# A minibinder against a putative Rothia glycoside hydrolase

Target, a putative glycoside hydrolase from Rothia: TDENFLYGLAGFWVFGGGAFTGISATHHDAYDEIPHAPELSYDLGDPVGGIIAQKTAQTRAFTRGWAALNTGSKDVTVTVPSHLVDAANRPVPSSFTLRAHQGVVYRRKT

Starting binder: QKLKYSIRAIIPVEGPKEEVEKRNKLIYEFLENLKKDFEKKGNGELEIRVEEEKLKDGNKLLVIFDFREPYLQ

Predicted structure:
């Protein structure tokens, strides 16, 4: 579940570029039903540039982060900017395998 | 099926016609992947609605994802 949610979130940052009229969670029965994803609270800031394709991976850099998603059916190795951390505050390596239909949202270390 | 939550995003799609067409194809590919993967894993039902608004300088895509509780098992 978190994996699918992250794919969508990454897609929104990459394709939408942070345009806000809202990523909003609307729930009917329970506040606790929202997927637990620390990335949901991230503000990556403004796009630094456009979308950069690395094979089937679509990537985008922001003033405070970076996002990517793989729209293809095969895993691809992506190159990642420096000074990023994942949701567990671990440094992101300069390259890693982005699986088919995987999305990631990383923030700059603060 | 109960509505669990909705995510709403605006995706501006602007630029030369050929670049817009490429971007749209990628966006719809992304949306199809998301829907298929979400529903295949039994996470419930994902309803995707896309509203296109044509403007002087390009299009906006309003994409709404309604995540619904899975059928009780």
């Amino acid at each position: 579940t978190d994996e699918n949610f992250l794919y969508g979130l990454a897609g929104f940052w990459v394709f939408g570029g942070g345009a806000f009229t809202g990523i909003s969670a609307t729930h009917h029965d329970a506040y606790d039903e929202i997927p637990h994803a620390p990335e949901l609270s991230y503000d990556l800031g403004d796009p630094v540039g456009g979308i950069i394709a690395q094979k089937t991976a679509q990537t985008r850099a922001f003033t405070r982060g970076w996002a990517a998603l793989n729209t293809g059916s095969k895993d691809v190795t992506v190159t990642v900017p420096s000074h990023l951390v994942d949701a567990a505050n671990r440094p992101v390596p300069s390259s890693f395998t982005l699986r088919a239909h995987q999305g990631v949202v990383y923030r700059r270390k603060t | 099926q109960k509505l669990k939550y909705s995510i709403r995003a605006i995706i501006p799609v602007e630029g030369p016609k050929e670049e817009v067409e490429k971007r749209n194809k990628l966006i719809y590919e992304f949306l199809e992947n998301l829907k298929k993967d979400f529903e295949k894993k039994g996470n419930g039902e994902l309803e995707i609605r896309v509203e296109e608004e044509k403007l002087k300088d390009g299009n906006k895509l309003l994409v709404i994802f309604d995540f619904r509780e899975p059928y009780l098992q």

All structures here, and all verdicts on whether a swap strengthens, weakens or preserves binding, are computed rather than measured.

## The binder's helix and first strand

According to the structural model, F30T sharply decreases binding. In the starting design, the binder's F30 projects from helix 1 onto the target's Y7, G8, G11, F15 and L69, while the variant has no reliable pose. The target's glycines probably leave a hollow that a flat ring fills and a small, polar threonine cannot. F30 stays.

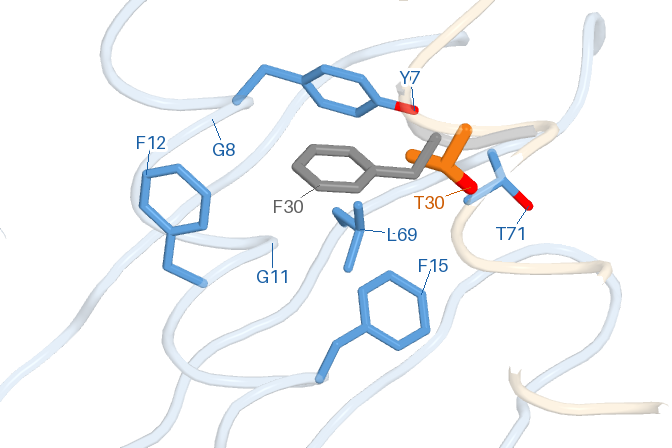
F30T laid onto the earlier pose near the target's G8, G11 and F15, with the old side chain gray, the new one orange and target residues blue. The close-ups each come from a single predicted structure, whose polar contacts are dashed; the description keeps to bonds found in a majority of the models.

In silico, the I7Y variant's affinity improves over the starting design. On the binder's strand 1, isoleucine lies against the target's F5, F12 and I23, and tyrosine keeps only F12 and I23. A larger ring may suit this hydrophobic patch, though the contacts alone do not explain the gain. I7Y is carried forward.

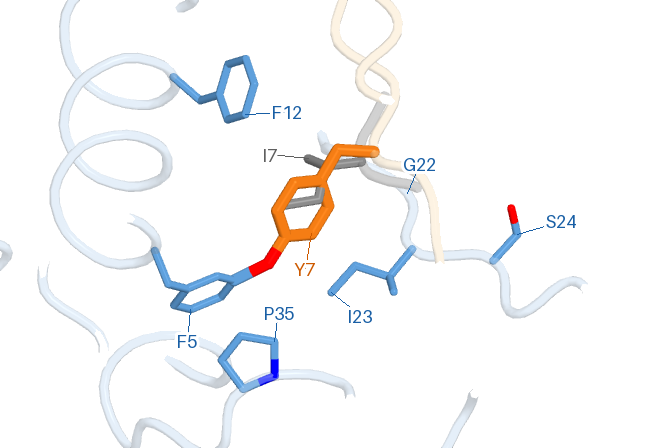
I7Y with the target's F5, F12 and I23.

In this binder, L26Y is predicted to reduce binding greatly. The helix 1 leucine rests on the target's F15 and Q58, and with tyrosine the binder cannot be placed with confidence. The site may lack room for a long, rigid ring, so L26 is retained.

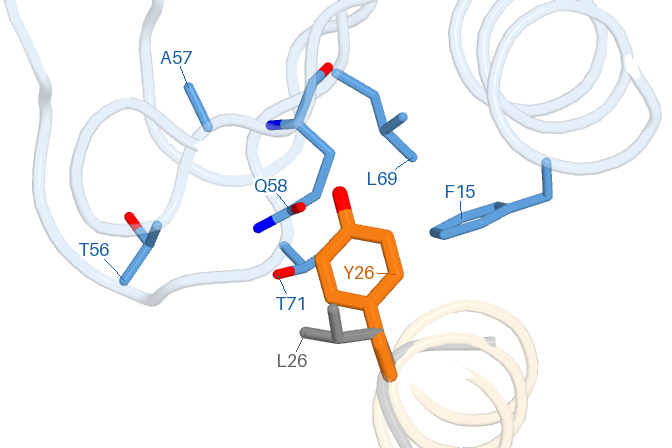
L26Y laid onto the earlier pose, near the target's F15 and Q58.

Y5P appears, in the model, to impair binding severely. The binder's Y5, on strand 1, lies against the target's E33 and P35, whereas proline only grazes A25. The binder's Y7 trades the target's F12 for I34, and its K4 stops packing against E33. Proline removes the ring and constrains the backbone, and either could unsettle the strand. The swap is dropped.

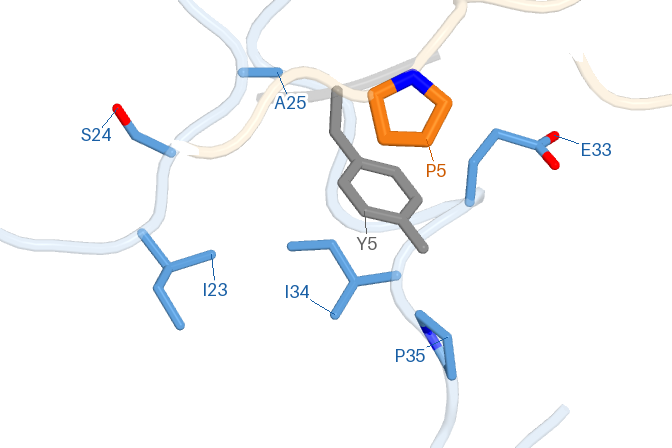
Y5P with the target's A25, E33 and P35.

The Y5K variant shows poorer predicted binding. Lysine exchanges the ring's packing for a salt bridge to the target's D32, and the binder's R8 gains packing and a backbone hydrogen bond with T21. However, the binder's K4 loses its packing and salt bridge with the target's E33, and its Y7 leaves F12. The new charge pair seems not to repay those losses, and Y5 stays.

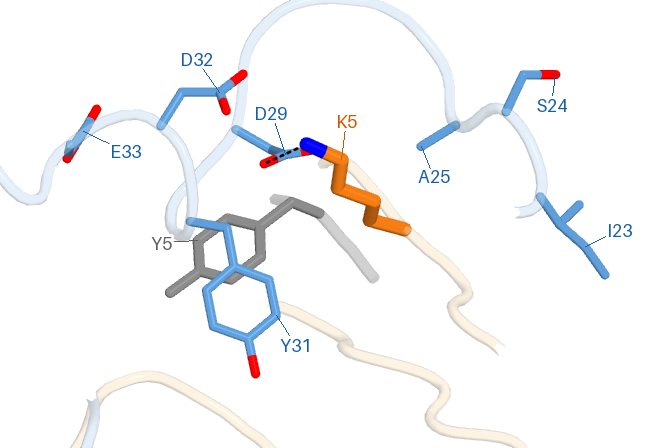
Y5K with the target's D29, D32 and E33.

Once N33G is in the sequence, affinity is expected to be lower. The binder's N33, on helix 1, packs against and hydrogen-bonds to the target's Y7 and H101, and also bonds to the T71 backbone. Glycine barely reaches H101, and the salt bridge from the binder's K4 to the target's E33 disappears too. Losing a well-matched amide is the likely cost, so N33 is kept.

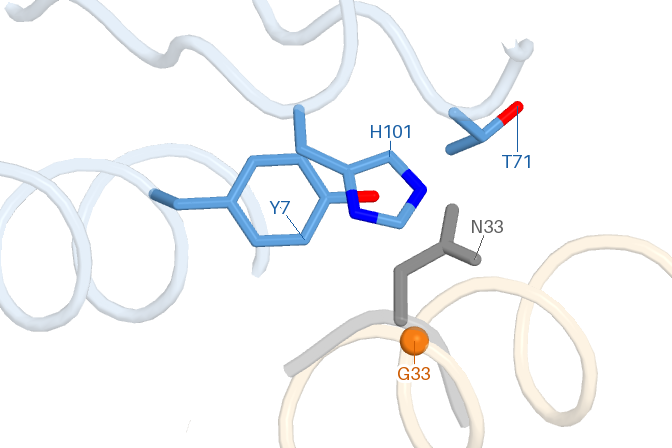
N33G with the target's Y7, T71 and H101.

## Around the target's N4, F5 and F12

According to the structural model, F65Y leaves binding essentially unaffected. The phenylalanine on the binder's strand 3 lies against the target's F12, which tyrosine only brushes. That contact may contribute little. The best design so far keeps F65.

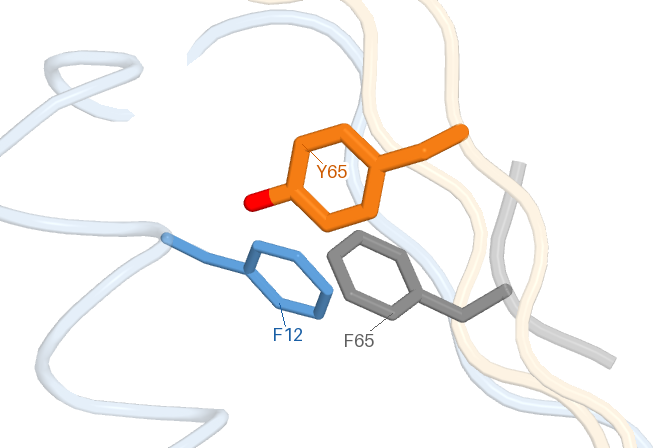
F65Y beside the target's F12, with the old binder laid onto the new pose.

In silico, the F38M variant's affinity is on par with the best design so far. The helix 1 phenylalanine hardly meets the target's N4, while flexible methionine settles against it. The binder's D37 gains a backbone hydrogen bond to N4, but its L34 loses contact with that residue. These changes may cancel, and the swap is not adopted.

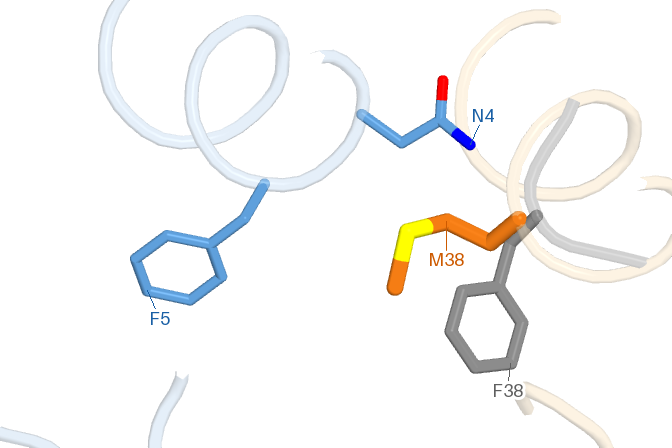
F38M with the target's N4 and F5.

In this binder, A9F is predicted to boost binding. Both side chains reach from strand 1 to the target's F12, but a ring offers much more hydrophobic surface than a methyl group, a plausible source of the gain. The binder's F38 now meets the target's F5, and its D37 makes a backbone hydrogen bond to N4. Meanwhile its Y7 leaves F12, and its L34 leaves the target's N4 and Y7. A9F joins I7Y.

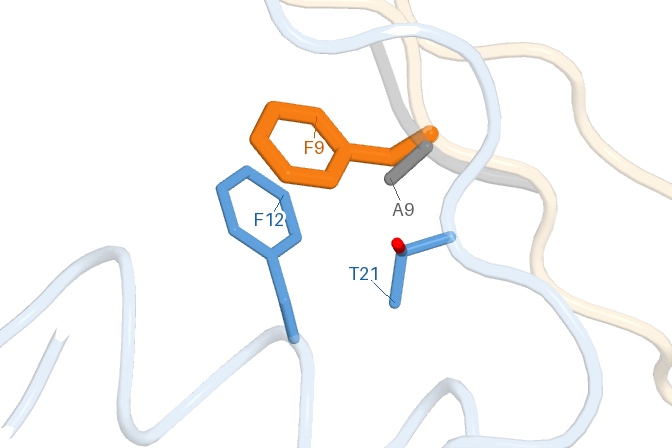
A9F with the target's F12 and T21.

## Strand 1 and its flanking loops

P12R appears to improve binding in the model. The binder's proline skims the target's F15 and G16, whereas arginine lies against F20 and hydrogen-bonds to its backbone. The pose shifts: the binder's S6 and R8 pair backbone to backbone with the target's T26 and S24, and its Y7 meets A25. The binder's R23 loses the target's F15, its F30 loses F12, and its D37 loses the bond to N4.

Strand 1 now extends a target sheet. The gain may come from arginine's contacts, from freeing the strand of proline, or both. P12R is carried forward with I7Y and A9F.

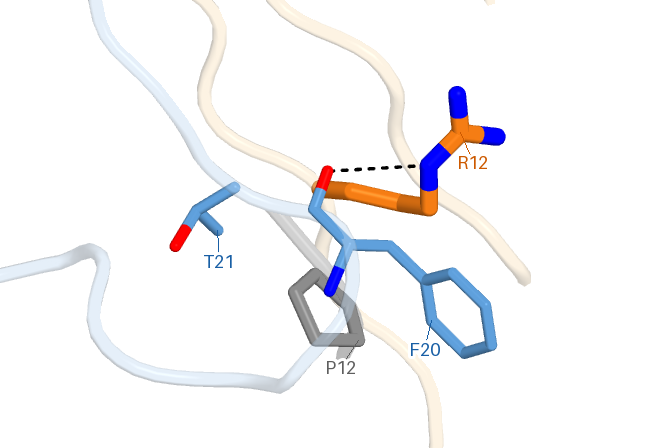
P12R near the target's F20 and T21, with the old binder laid onto the new pose.

The Y7I variant, which restores the starting residue, shows far poorer predicted binding. The binder's Y7 now spans the target's F5, A25, P35 and L40, but isoleucine reaches only I23. The binder shifts, its S6 and R8 lose their backbone pairing, and its F9 leaves the target's F5. Its L3 and K4 bond to the target's T26 instead. The large ring probably holds the strand in register, and Y7 stays.

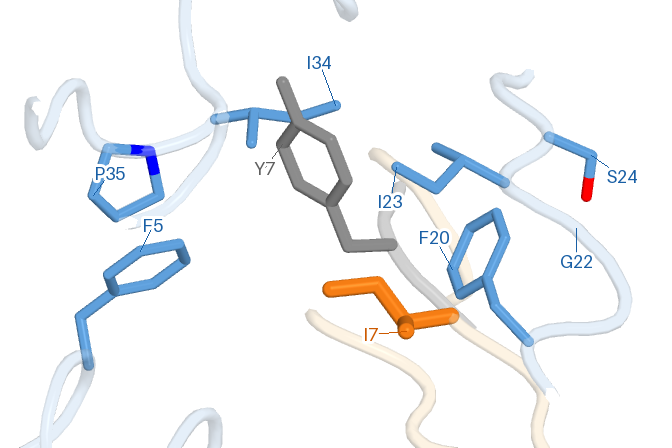
Y7I with the target's F5, I23 and P35.

Once Y5K is in this newer sequence, affinity is again expected to be lower. The binder's Y5 now only grazes the target's T26 and H27, and lysine merely brushes D29, D32 and P35, with no salt bridge. The binder's F67 gains contact with the target's G8. These contacts do not explain the decline, though tyrosine's preference for strands might. Y5 remains.

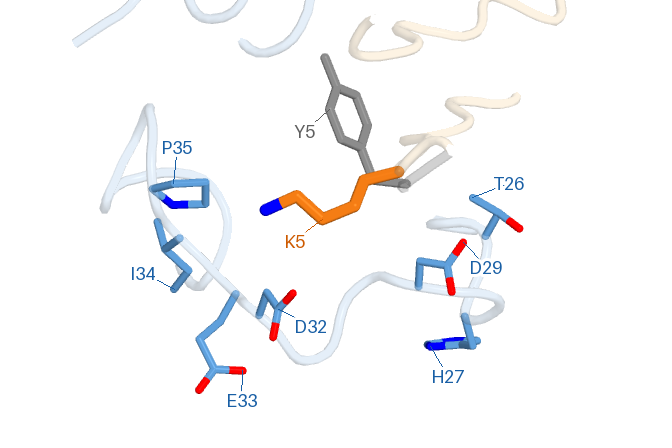
Y5K with the target's T26, H27, D32 and P35.

According to the structural model, Y7V strongly decreases binding. Valine keeps the target's F5 but misses A25, P35 and L40. The pose moves, the binder's S6 and R8 come unpaired, and its N33 loses the hydrogen bond to the target's H101. Like isoleucine, valine seems too short to anchor the strand, and it is set aside.

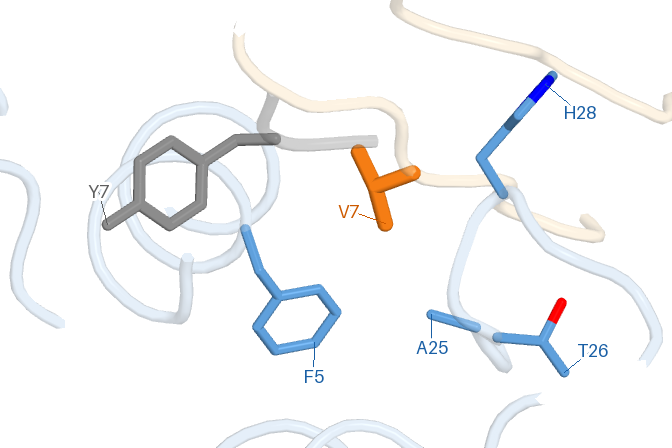
Y7V near the target's F5 and A25, with the old binder laid onto the new pose.

In silico, the K4N variant's affinity declines relative to the best design so far. The binder's K4, early in strand 1, pairs backbone to backbone with the target's H28, while asparagine only skims T26 through D29. Since the lost bond belongs to the main chain, the effect is probably indirect, perhaps reflecting asparagine's weaker preference for strands. K4 is kept.

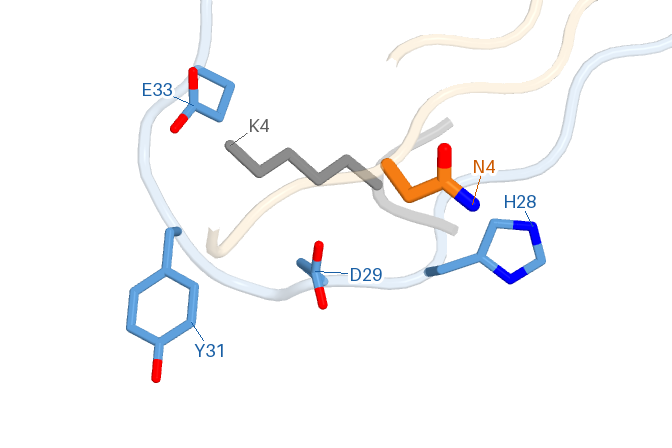
K4N with the target's H28, D29 and E33.

In this binder, L3I is predicted to reduce binding. The leucine, in the loop before strand 1, has only glancing contact with the target's H28, and isoleucine packs against it. The contacts do not account for the loss, a reminder that closer packing need not help. L3 stays.

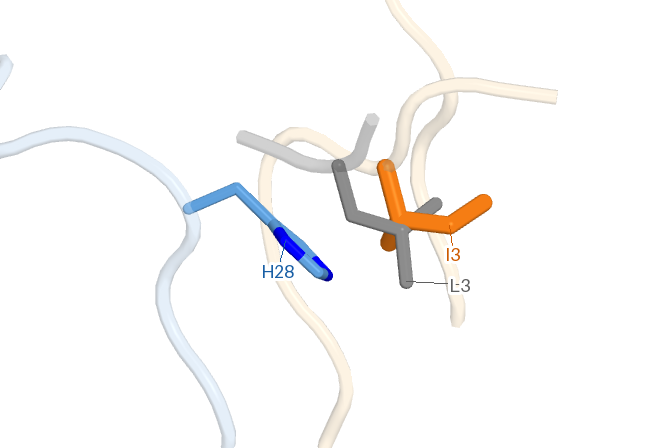
L3I with the target's H28.

E14F appears to impair modelled binding badly. The glutamate, in the loop after the binder's strand 1, rests on the target's F20. Phenylalanine lies on T21 and bonds backbone to backbone with F20, which the binder's P16 now also touches. But the pose shifts, undoing the pairing of the binder's S6 and R8 and taking its Y7 off the target's A25. The new contacts may pull the strand out of place. E14 is retained.

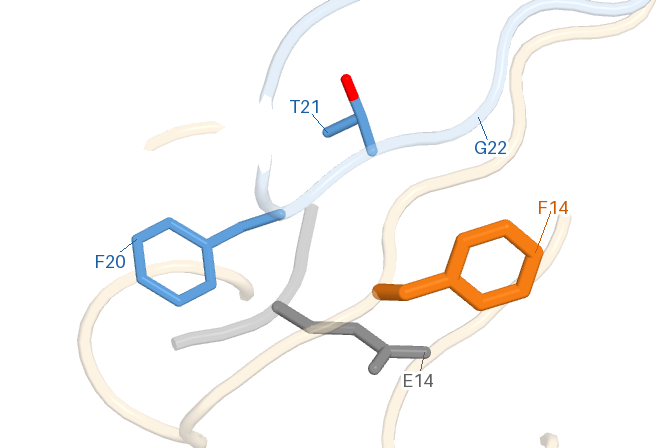
E14F with the target's F20, T21 and G22.

## The polar face of helix 1, and strand 3

The N33K variant shows much poorer predicted binding. The binder's asparagine bonds to the target's Y7, H101 and T71, whereas lysine ends up against F15 in a displaced pose. The binder's S6 switches its pairing from the target's T26 to H28, which its Y5 also meets. Its Y7 leaves the target's A25 and L40 and bonds to the T1 backbone. As with glycine, the missing amide is a likely cause, since lysine is longer and cannot accept hydrogen bonds. N33 stays.

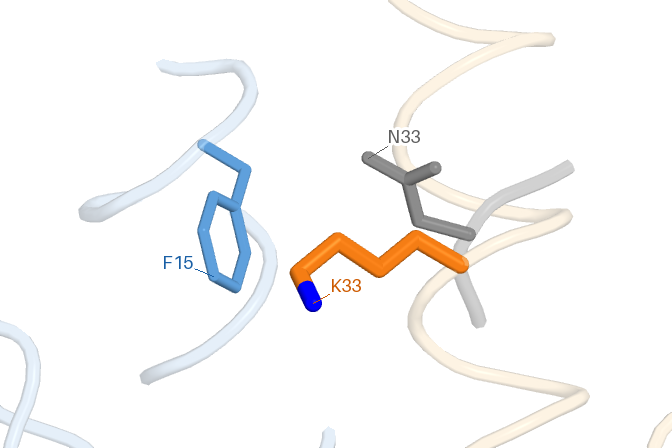
N33K near the target's F15, with the old binder laid onto the new pose.

Once D37T is in the sequence, affinity is expected to be lower. The binder's D37, a helical turn beyond N33, lies against the target's H101 and hydrogen-bonds to it. Threonine bonds to the target's N4 instead. A carboxylate facing histidine seems the more valuable pairing, and D37 is kept.

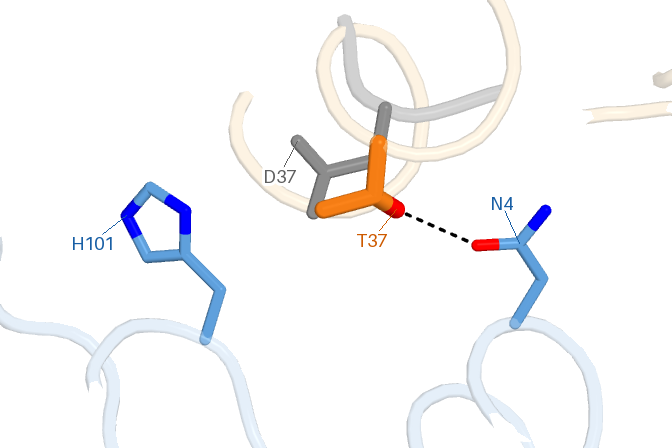
D37T with the target's N4 and H101.

According to the structural model, E69D decreases binding steeply. On the binder's strand 3, either acid sits close to the target's E33, so shortening the side chain leaves the like charges together. The pose shifts and the binder's I10 meets the target's T21, while its S6 and R8 lose their pairing and its Y7 leaves A25. The local contacts do not explain so large a response. E69 remains.

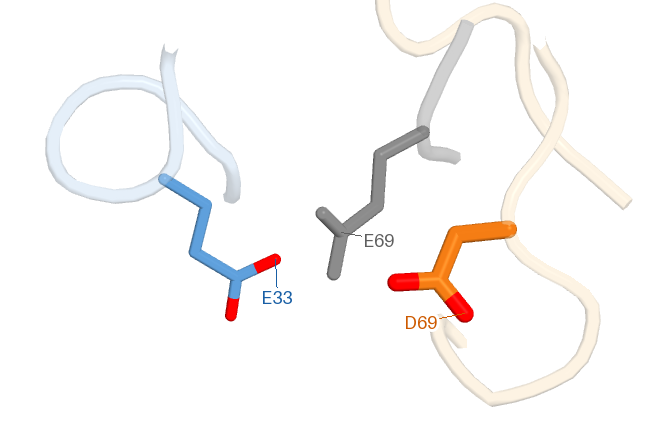
E69D with the target's E33.

## What this target wants from a binder

The best design overall is I7Y/A9F/P12R, predicted to bind far better than the start, with a confidently modelled interface.

Final binder: QKLKYSYRFIIRVEGPKEEVEKRNKLIYEFLENLKKDFEKKGNGELEIRVEEEKLKDGNKLLVIFDFREPYLQ

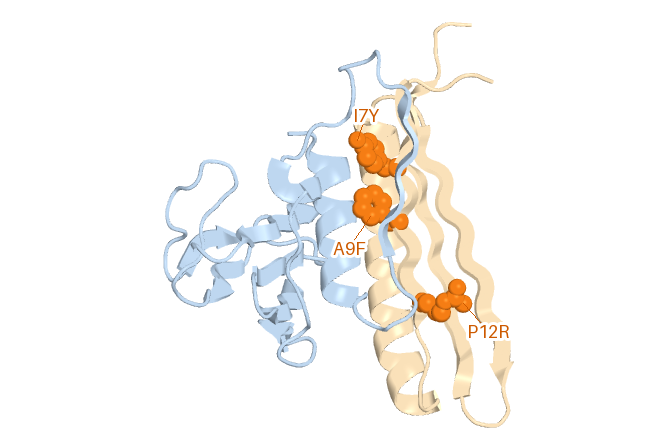
The final complex, with the target pale blue, the binder pale orange and the side chains that differ from the start as orange spheres.

The predictions favor a binder strand that extends the target's sheet, with binder residues 4, 6, 8 and 10 pairing to the target's H28, T26, S24 and G22. Large aromatic side chains appear to anchor it: the binder's Y7 on the target's F5, A25, P35 and L40, and its F9 on F5, L9, F12 and I23. At binder position 12, arginine reaching the target's F20 is preferred to proline.

On helix 1, the predictions favor phenylalanine at 30 over the target's G8 and G11, and leucine at 26 against F15. Beside them, an amide at 33 and a carboxylate at 37 supply hydrogen bonds around the target's H101. Binder positions 38 and 65 tolerate methionine and tyrosine respectively, as tested before the strand pairing formed.

The models argue against smaller side chains at binder positions 7 and 30, tyrosine at 26, proline or lysine at 5, and glycine or lysine at 33. They also disfavor phenylalanine at 14, threonine at 37 and even the modest swaps L3I, K4N and E69D. Once the strand is paired, every large predicted loss comes with a shifted pose that breaks this pairing, so a new local contact is best judged by whether the strand stays in register.